User: One glutamine in a helix of the target catches my eye, because in the starting model five residues of the nanobody touch it. The target is an HTH cro/C1-type domain-containing protein from Gammaproteobacteria.

Target sequence: MKGFFPVQCTTTLHKIGLLVKEARLRLSIRQVDLAEQADISLRAVRHIEAGNAEGVSLRDFMMALFTLGITDRVFQSLNEDPAFTSRFLDTAGDKRVRLPKSRSEDF
Starting nanobody: QVQLQESGGGLVQAGGSLRLSCAASGTRYIPLLMGWYRQAPGKEREFVAAINIEGNTEYADSVKGRFTISRDNAKNTVYLQMNSLKPEDTAVYYCAVSLRPGRSPDEMDYWGQGTQVTVSS

Predicted structure:
């Protein structure tokens, strides 16, 4: 059985796919041109634009966005989040979550 | 084939301004990186400024604060606004583009013929 992909995630990928298609058409290039220029497969381009991108690698997804010049537009909240404009991120990168040692492992 | 047509060069007095333009045509691809370079007589060609498809810019130290690069993606055109011009800015200015992802300003694929900028004392 295939694993479930939440409807909310599918909806988000569909919205991104519409933005990718709109940007490509605004630049007047074909899907094959985008695929070649982004160094990704035509299948990946078609899946992304159709909102069927759950199996597309993050690398290929980011290459499509970069090639169209829409990375910031898709991830707009990253540019507006105060956490990315503060020194908090400099210290947060050294932290990780650890399982407490006293929960189960000592016995 | 990719064609780059530069315009806007000329003679200007020191302290003046010029705006260079370069339109890219003859390709089915997006100019992912566009840039300006210059070569003075007897010198090596040097980087001036570059701009990628997302609008991120890079400048040579010698022109920061005086020159501004911009682009119009719908027209595949790059601009160089040159303010506070100095005689040292006298050179042939070349437009260049890259059509491949991940290229840096020293990896341009296509070059224009150049336009003369002359800054008089």
């Amino acid at each position: 059985m295939k694993g479930f992909f939440p409807v909310q995630c599918t909806t988000t990928l569909h919205k991104i796919g519409l933005l990718v298609k709109e940007a490509r058409l605004r630049l007047s290039i074909r899907q094959v041109d985008l695929a070649e220029q982004a160094d990704i497969s035509l299948r990946a381009v078609r899946h992304i634009e159709a909102g069927n991108a759950e199996g597309v690698s993050l690398r290929d997804f980011m290459m499509a966005l970069f090639t169209l010049g829409i990375t910031d537009r898709v991830f707009q909240s990253l540019n507006e989040d105060p956490a990315f404009t503060s020194r908090f991120l400099d210290t947060a990168g050294d932290k990780r979550v650890r399982l407490p040692k006293s929960r189960s492992e000592d016995f | 084939q990719v064609q780059l047509q530069e315009s806007g060069g000329g003679l200007v007095q020191a302290g003046g301004s010029l705006r260079l333009s370069c339109a890219a045509s003859g390709t089915r691809y997006i100019p992912l990186l566009m840039g300006w370079y210059r070569q003075a007589p007897g010198k090596e060609r040097e980087f001036v400024a570059a701009i990628n498809i997302e609008g991120n810019t890079e400048y040579a130290d010698s022109v920061k604060g005086r020159f501004t690069i911009s682009r119009d993606n719908a027209k595949n055109t790059v601009y160089l606004q040159m303010n506070s011009l100095k005689p040292e800015d006298t050179a042939v200015y070349y437009c260049a583009v890259s059509l491949r992802p991940g290229r840096s300003p020293d990896e341009m694929d296509y070059w224009g013929q150049g336009t003369q900028v002359t800054v008089s004392s």

User: Both chains are numbered straight through as shown, which makes that glutamine Q37. What else is at the site?

Advisor: The binder's Y29, I30, L32, L99 and P101 all meet the target's Q37. Nearby, the binder's R28 forms a salt bridge with the target's D33, though the like-charged R30 is close. The binder's I53 and E54 cover the target's G69, and E54 also reaches T71. The structures, and every gain, loss or tie discussed here, are computed estimates, not measurements.

User: Start with Y29H, in CDR1. Y29 packs against the target's D33, E36 and Q37 and hydrogen-bonds to E36. Compared with the incumbent, does this variant improve predicted binding?

Advisor: No, predicted binding is on a par, so the starting design remains the incumbent. H29 still packs on the target's E36 and Q37 but loses D33 and the hydrogen bond. Histidine is also aromatic, which may be why so little changes.

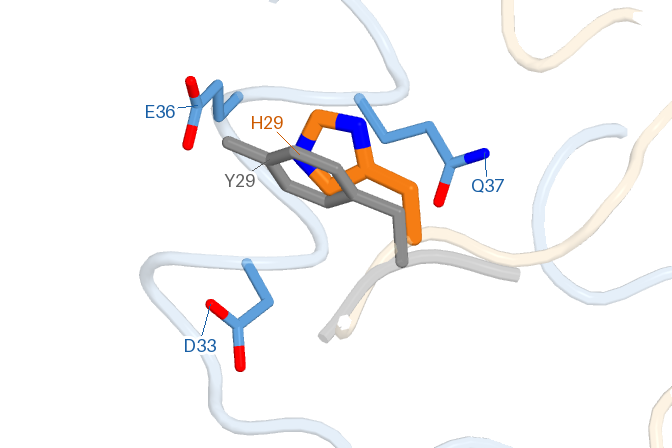
Binder Y29H beside the target's D33, E36 and Q37, with the old side chain in gray, the new one in orange and the target in blue. Here and below, any dashes link polar atoms that lie close in one sampled model; a bond that most other predictions lack is treated as absent in the text.

User: Now CDR2. E54 packs on the target's G69 and T71 and hydrogen-bonds to T71, both side chain and backbone, but it sits near D72, another negative charge. Does predicted binding survive E54K intact?

Advisor: No, it is expected to weaken, and the incumbent stays. The model finds no placement it trusts, so K54's contacts can't be read. Swapping the charge removes the repulsion from D72, but that alone evidently doesn't rescue the prediction.

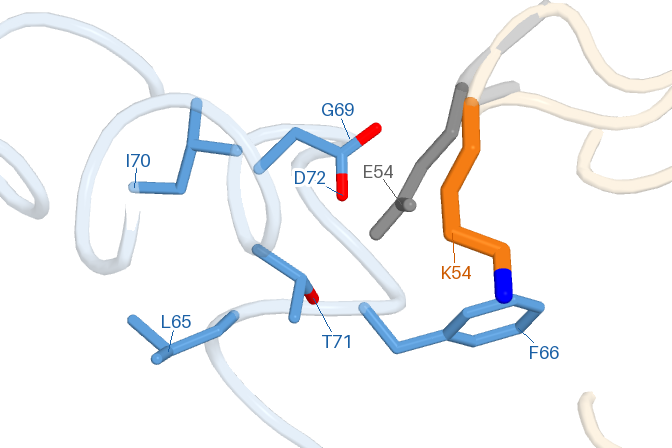
Binder E54K, laid onto the earlier design's pose, near the target's F66, G69, T71 and D72.

User: Quick question: does L32D make the binder bind better, by prediction? L32, in CDR1, packs on the target's Q37 and T67.

Advisor: No, predicted binding is far worse, and the incumbent is unchanged. No reliable pose emerges for D32. A likely reason is that a charged side chain replaces a greasy one where the leucine was making packing contacts.

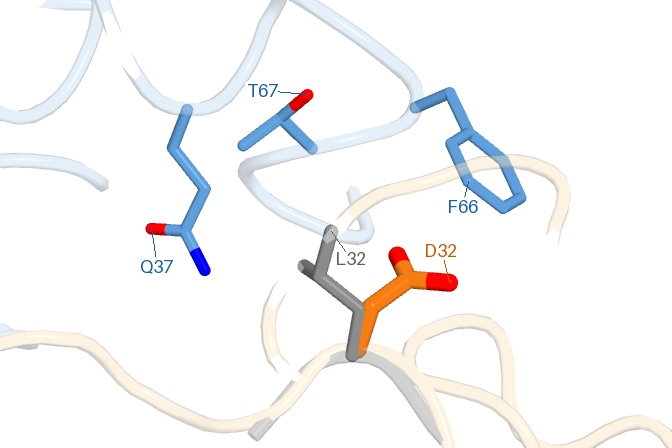
Binder L32D, laid onto the earlier design's pose, with the target's Q37, F66 and T67.

User: Next, a double variant, Y29N + N52G. Y29 has the contacts we covered, with D33, E36 and Q37; N52, in CDR2, only grazes the target's F66. Is this variant predicted to be worse than the incumbent?

Advisor: Yes, far worse, so it is not carried forward. Neither new residue has a dependable position in the model. Asparagine is smaller than tyrosine and not aromatic, which could cost packing, but the two substitutions came together and the loss can't be assigned to either.

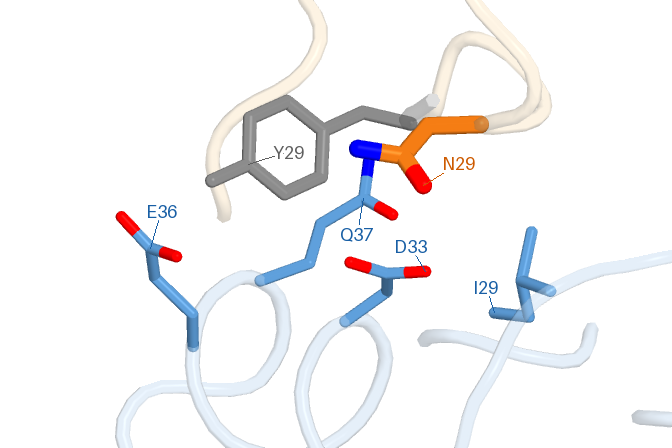
The Y29N part of the double variant, laid onto the earlier design's pose, with the target's D33, E36 and Q37.

User: What would you expect from Y29K, which puts a positive charge where the tyrosine meets the target's D33, E36 and Q37?

Advisor: Expect roughly unchanged binding, according to the prediction; the incumbent stays. K29 packs on the target's E36 and Q37 and forms a salt bridge with E36. That attraction between opposite charges may make up for the lost aromatic ring.

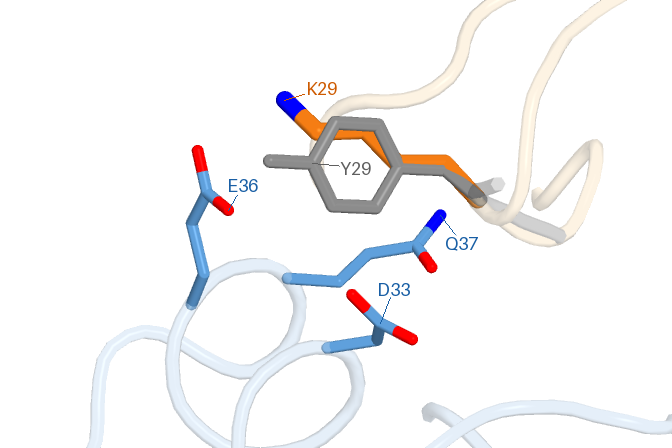
Binder Y29K facing the target's D33, E36 and Q37.

User: Back to L32, which packs on the target's Q37 and T67. This time it is L32N, polar but uncharged. Set against the incumbent, is binding predicted to improve?

Advisor: No, it is predicted to decline by a large margin, and the incumbent holds. Again no convincing pose appears. Asparagine is both shorter-reaching and more polar than leucine, so it probably gives up packing without a visible replacement. Losing the negative charge of D32 did not help.

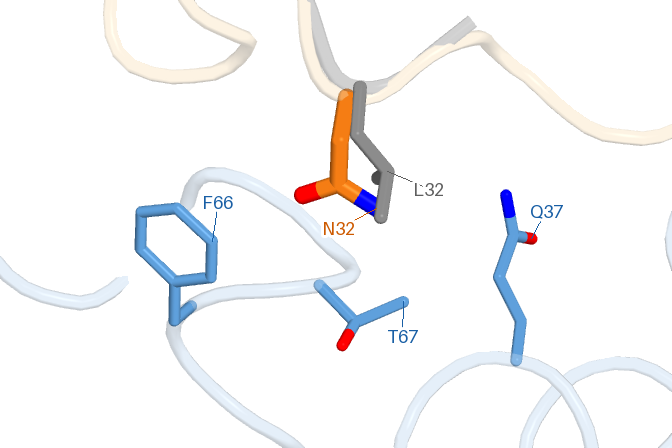
Binder L32N, laid onto the earlier design's pose, with the target's Q37, F66 and T67.

User: I53, in CDR2, packs on the target's G69. Does predicted binding come through I53Y intact?

Advisor: No, it is predicted to weaken, and the incumbent stays. Y53's contacts are not modelled with any confidence. Tyrosine is much bulkier than isoleucine, so crowding is a plausible cause, though the contacts can't confirm it.

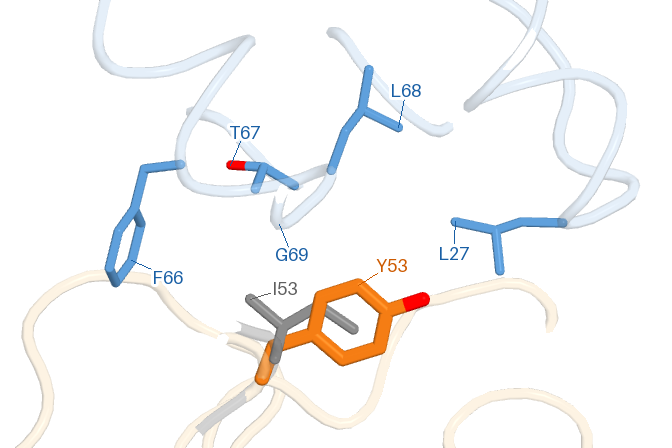
Binder I53Y near the target's F66, T67, L68 and G69.

User: And I53H, at the same spot against G69: does it make the binder bind better, by prediction?

Advisor: No, predicted binding stays about the same, so I53 is kept. H53 packs on the target's F66 and hydrogen-bonds to its backbone, while I30 gains L68. Against that, R28 loses its salt bridge with D33, L32 loses T67, and E54 loses its bond to T71's backbone. Gains and losses may roughly cancel.

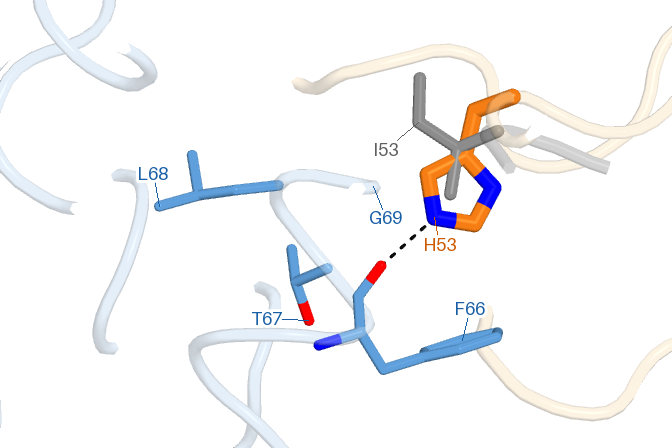
Binder I53H near the target's F66, T67, L68 and G69.

User: Now a pair, Y29F + E54N. Y29 packs on the target's D33, E36 and Q37 and hydrogen-bonds to E36. E54 packs on G69 and T71 and hydrogen-bonds to T71, with D72's like charge close by. Is this variant predicted to be worse than the incumbent?

Advisor: No, it is predicted to be better, and it becomes the new incumbent. F29 keeps all three packing contacts but drops the hydrogen bond. N54 packs on the target's F66 and G69 and hydrogen-bonds to the backbone of F66, I70 and T71 as well as to T71's side chain. P101 loses its packing on Q37. A neutral, polar side chain that avoids repulsion from D72 may be part of the gain, but the pair was not split, so neither substitution gets sole credit.

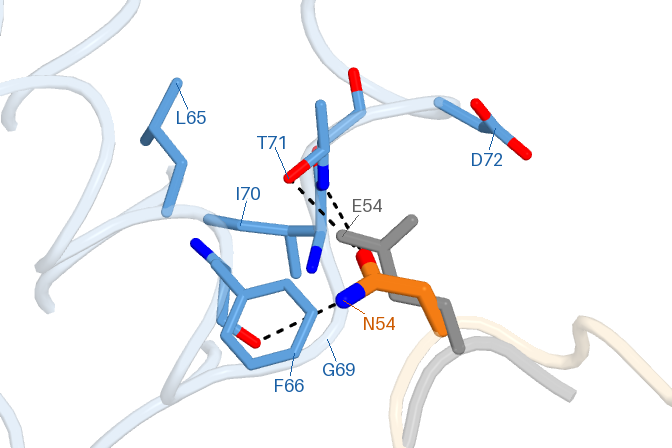
The E54N part of the double variant, with the target's F66, G69, I70, T71 and D72.

User: From here everything is built on F29 and N54. In CDR3, L99 contributes a hydrogen bond from its backbone to the target's Q37. What would you expect from L99F?

Advisor: Expect roughly unchanged binding, by prediction; L99 stays. F99 makes the same backbone hydrogen bond to Q37. Since the listed contact doesn't depend on the side chain, a larger one probably matters little here.

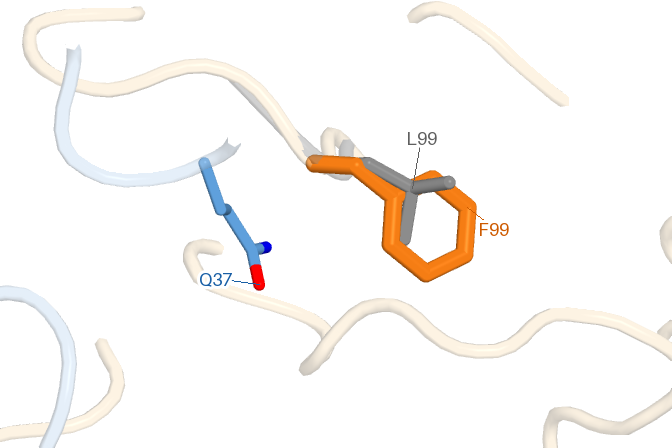
Binder L99F beside the target's Q37.

User: Consider R28I + F29Q. In the incumbent, R28 packs on the target's D33 and forms salt bridges with D33 and E36, despite R30 nearby; F29 packs on D33, E36 and Q37. Does this pair improve predicted binding?

Advisor: No, a large decline is predicted, and the incumbent stays. Neither new side chain can be placed reliably. Isoleucine has no charge to offer D33 and E36, and glutamine is not aromatic, so either change could hurt. The pair doesn't show which matters more.

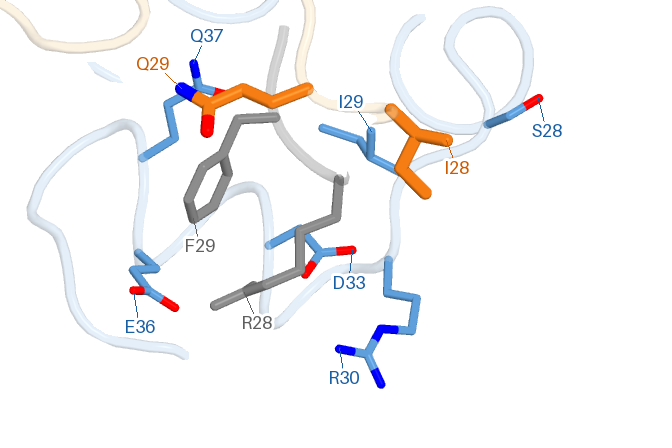
Binder R28I + F29Q, laid onto the earlier design's pose, with the target's R30, D33, E36 and Q37.

User: I53 now packs on the target's F66 as well as G69. Does predicted binding survive I53L, a swap between two greasy side chains of equal size?

Advisor: No, it is predicted to weaken greatly, and I53 is retained. No trustworthy contacts can be read for L53. Leucine is as hydrophobic as one could ask, so the problem may lie in its different branching, but the contacts don't settle it.

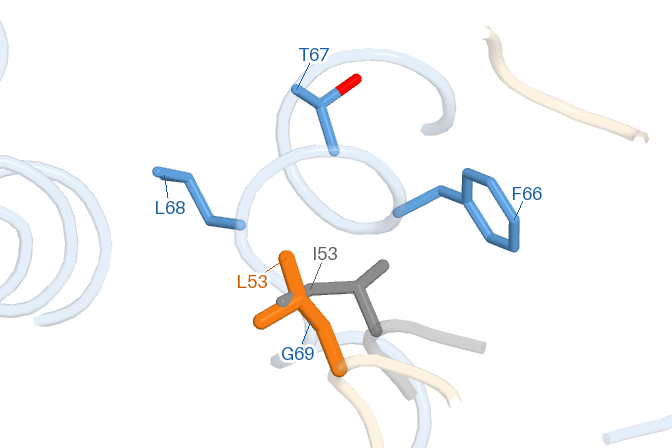
Binder I53L near the target's F66, T67, L68 and G69.

User: Position 32 again, with L32Q. The leucine packs on the target's Q37 and T67. Does glutamine make the binder bind better, by prediction?

Advisor: Yes, predicted binding goes up, and Q32 joins the incumbent. It keeps the packing on Q37 and T67 and adds a hydrogen bond to T67's backbone. Elsewhere, P101 gains F66 and I30 loses T67. Glutamine is one carbon longer than asparagine, which may let it be polar here and still keep its packing.

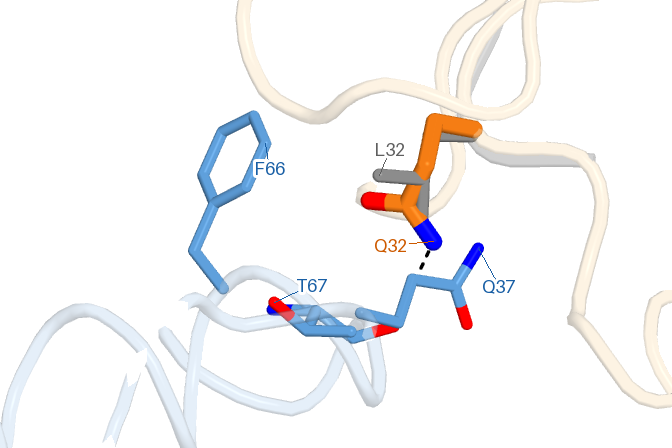
Binder L32Q with the target's Q37, F66 and T67.

User: Next is F29W + I30F. F29 packs on the target's D33, E36 and Q37; I30 packs on L27 and I29, and its backbone hydrogen-bonds to Q37. Is this variant predicted to be worse than the incumbent?

Advisor: Yes, far worse, so both residues stay as they were. W29 keeps E36 and Q37 but not D33. F30 keeps L27 and the backbone bond but not I29. Q32 also loses its packing on Q37, and I53 loses F66. Extra bulk at two neighboring positions may be disruptive, but the pair alone can't say which is to blame.

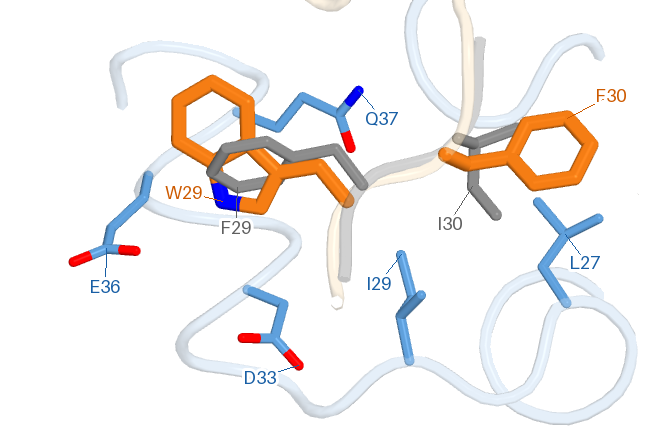
Binder F29W + I30F with the target's L27, I29, D33, E36 and Q37.

User: What would you expect from I30G, which removes the side chain that packs on the target's L27 and I29?

Advisor: Expect much weaker binding, by prediction; I30 stays. The model offers no firm pose. Glycine has no side chain to cover those two hydrophobic residues, which is the likeliest cause.

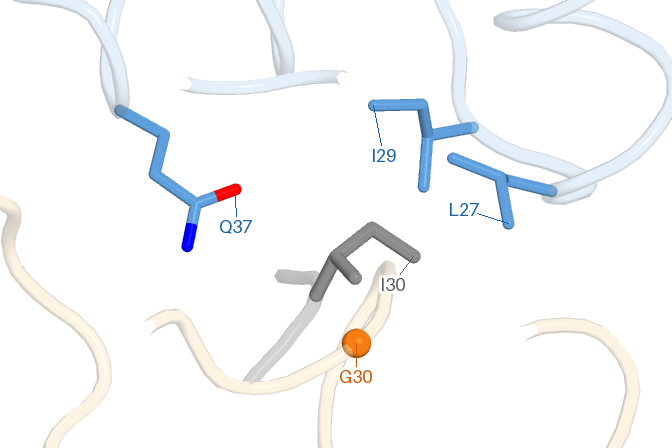
Binder I30G, laid onto the earlier design's pose, with the target's L27, I29 and Q37.

User: Then I30F by itself, with F29 left alone. The isoleucine packs on the target's L27 and I29, plus that backbone bond to Q37. Measured against the incumbent, is predicted binding any better?

Advisor: No, it is predicted to fall sharply, and the incumbent stands. F30 packs on L27 and keeps the backbone bond, but I29 is lost. R28 no longer packs on D33, Q32 loses Q37, and I53 trades F66 for T67 and L68. Phenylalanine is probably too large here. This substitution alone is enough for a large predicted loss, so W29's own effect in the earlier pair remains unknown.

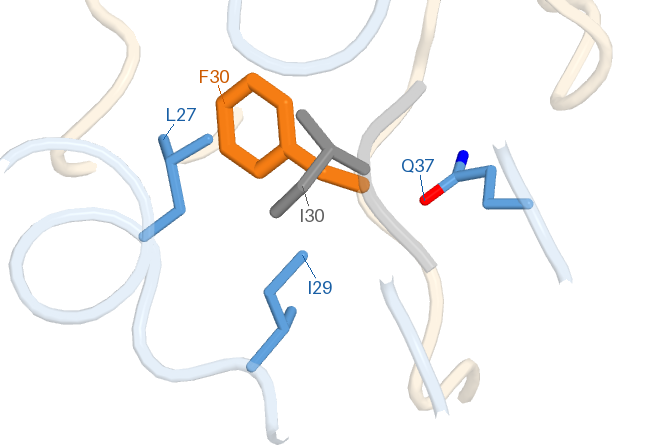
Binder I30F with the target's L27, I29 and Q37.

User: Does predicted binding hold up under I30Q + Q32S? I30 has the contacts just described, and Q32 packs on the target's Q37 and T67 and hydrogen-bonds to T67's backbone.

Advisor: No, it is predicted to weaken greatly, and neither substitution is kept. Neither residue gets a position worth trusting. Glutamine is polar where I30 meets hydrophobic residues, and serine is shorter than Q32; either could contribute, and the pair leaves them entangled.

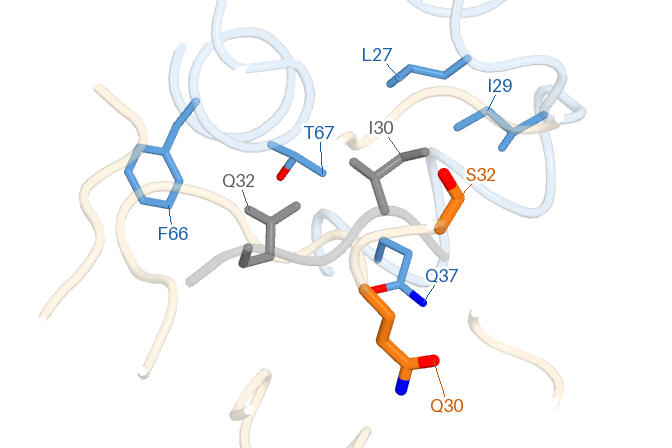
Binder I30Q + Q32S with the target's L27, I29, Q37, F66 and T67.

User: In CDR3, G102 only brushes the target's F66. Does G102S make the binder bind better, by prediction?

Advisor: No, it is predicted to bind worse, and G102 stays. S102 has no lasting contact with the target. The contacts don't explain the drop.

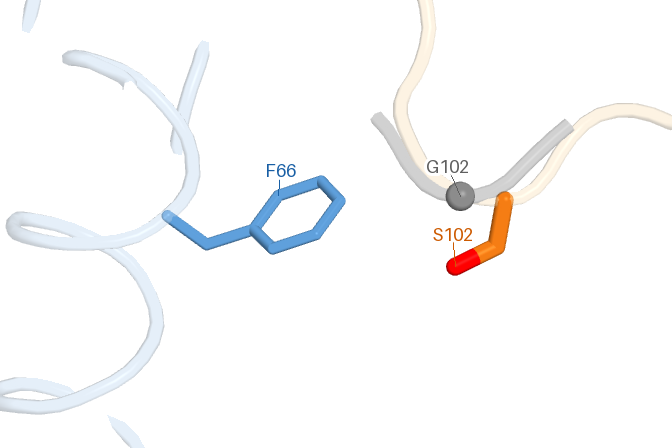
Binder G102S near the target's F66.

User: How about F29K + P31Y? F29 packs on the target's D33, E36 and Q37, while P31 has no lasting contact. Is this variant predicted to be worse than the incumbent?

Advisor: Yes, far worse, and it is set aside. The whole pose shifts. K29 only grazes the target's I29 and Q37, and Y31 touches nothing consistently. R28 loses both salt bridges and packs on the like-charged R30 instead; Q32 loses Q37, while I30 gains Q37 and I53 gains L68. Lysine was tolerated at 29 in the starting design, but here it comes with P31Y in a changed background, so the cause stays open.

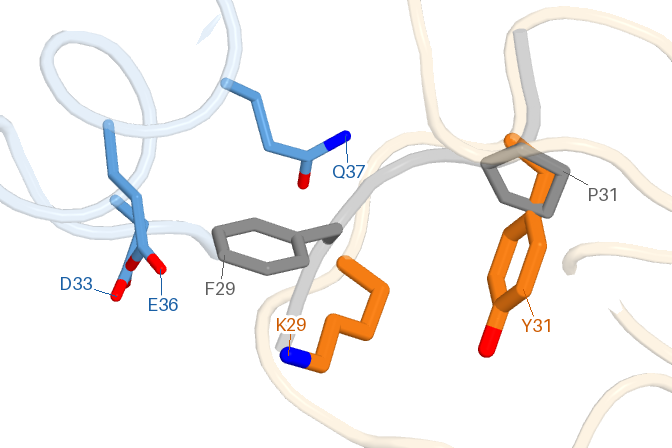
Binder F29K + P31Y with the target's D33, E36 and Q37.

User: So which design comes out on top?

Advisor: The one carrying Y29F, L32Q and E54N, predicted to be far better than the start.

Final nanobody: QVQLQESGGGLVQAGGSLRLSCAASGTRFIPQLMGWYRQAPGKEREFVAAININGNTEYADSVKGRFTISRDNAKNTVYLQMNSLKPEDTAVYYCAVSLRPGRSPDEMDYWGQGTQVTVSS

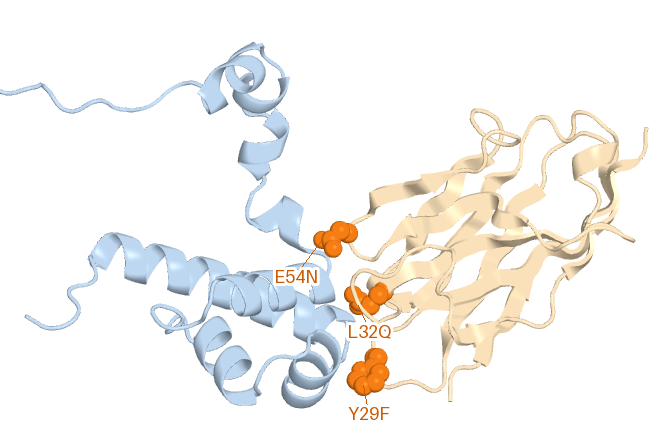
The whole final complex, target in pale blue and binder in pale orange, with the side chains that differ from the start as orange spheres.

User: What, then, does this target want from a binder?

Advisor: The predictions favor a CDR1 that covers the target's helix around D33, E36 and Q37, with CDR2 resting near F66, G69 and T71.

At 30, keep isoleucine against the target's L27 and I29: glycine and phenylalanine each bring a large predicted loss, and glutamine fares badly too, though only tested in a pair. At 32, favor glutamine, which packs and also bonds to T67's backbone; leucine is workable, while aspartate and asparagine are strongly disfavored. At 53, isoleucine is the safe choice. Histidine matches it in the starting design, but tyrosine and even leucine do not.

At 29, a phenylalanine that packs on D33, E36 and Q37 belongs to the best design. Tyrosine, histidine and lysine rank alike in the starting background, so the position has some tolerance; the failures with asparagine, glutamine and tryptophan all came in pairs. At 54, asparagine looks well suited, with several hydrogen bonds and no charge to clash with D72, though it arrived together with F29. Lysine is disfavored there.

At 28, arginine's positive charge suits D33 and E36, but its removal was never tested alone. At 99, the backbone bond to Q37 seems to matter more than the side chain, and G102 is best left as it is, for reasons the contacts don't reveal. Above all, avoid bulk at 30 and short or negatively charged side chains at 32. Whether any of these designs truly binds is still unknown.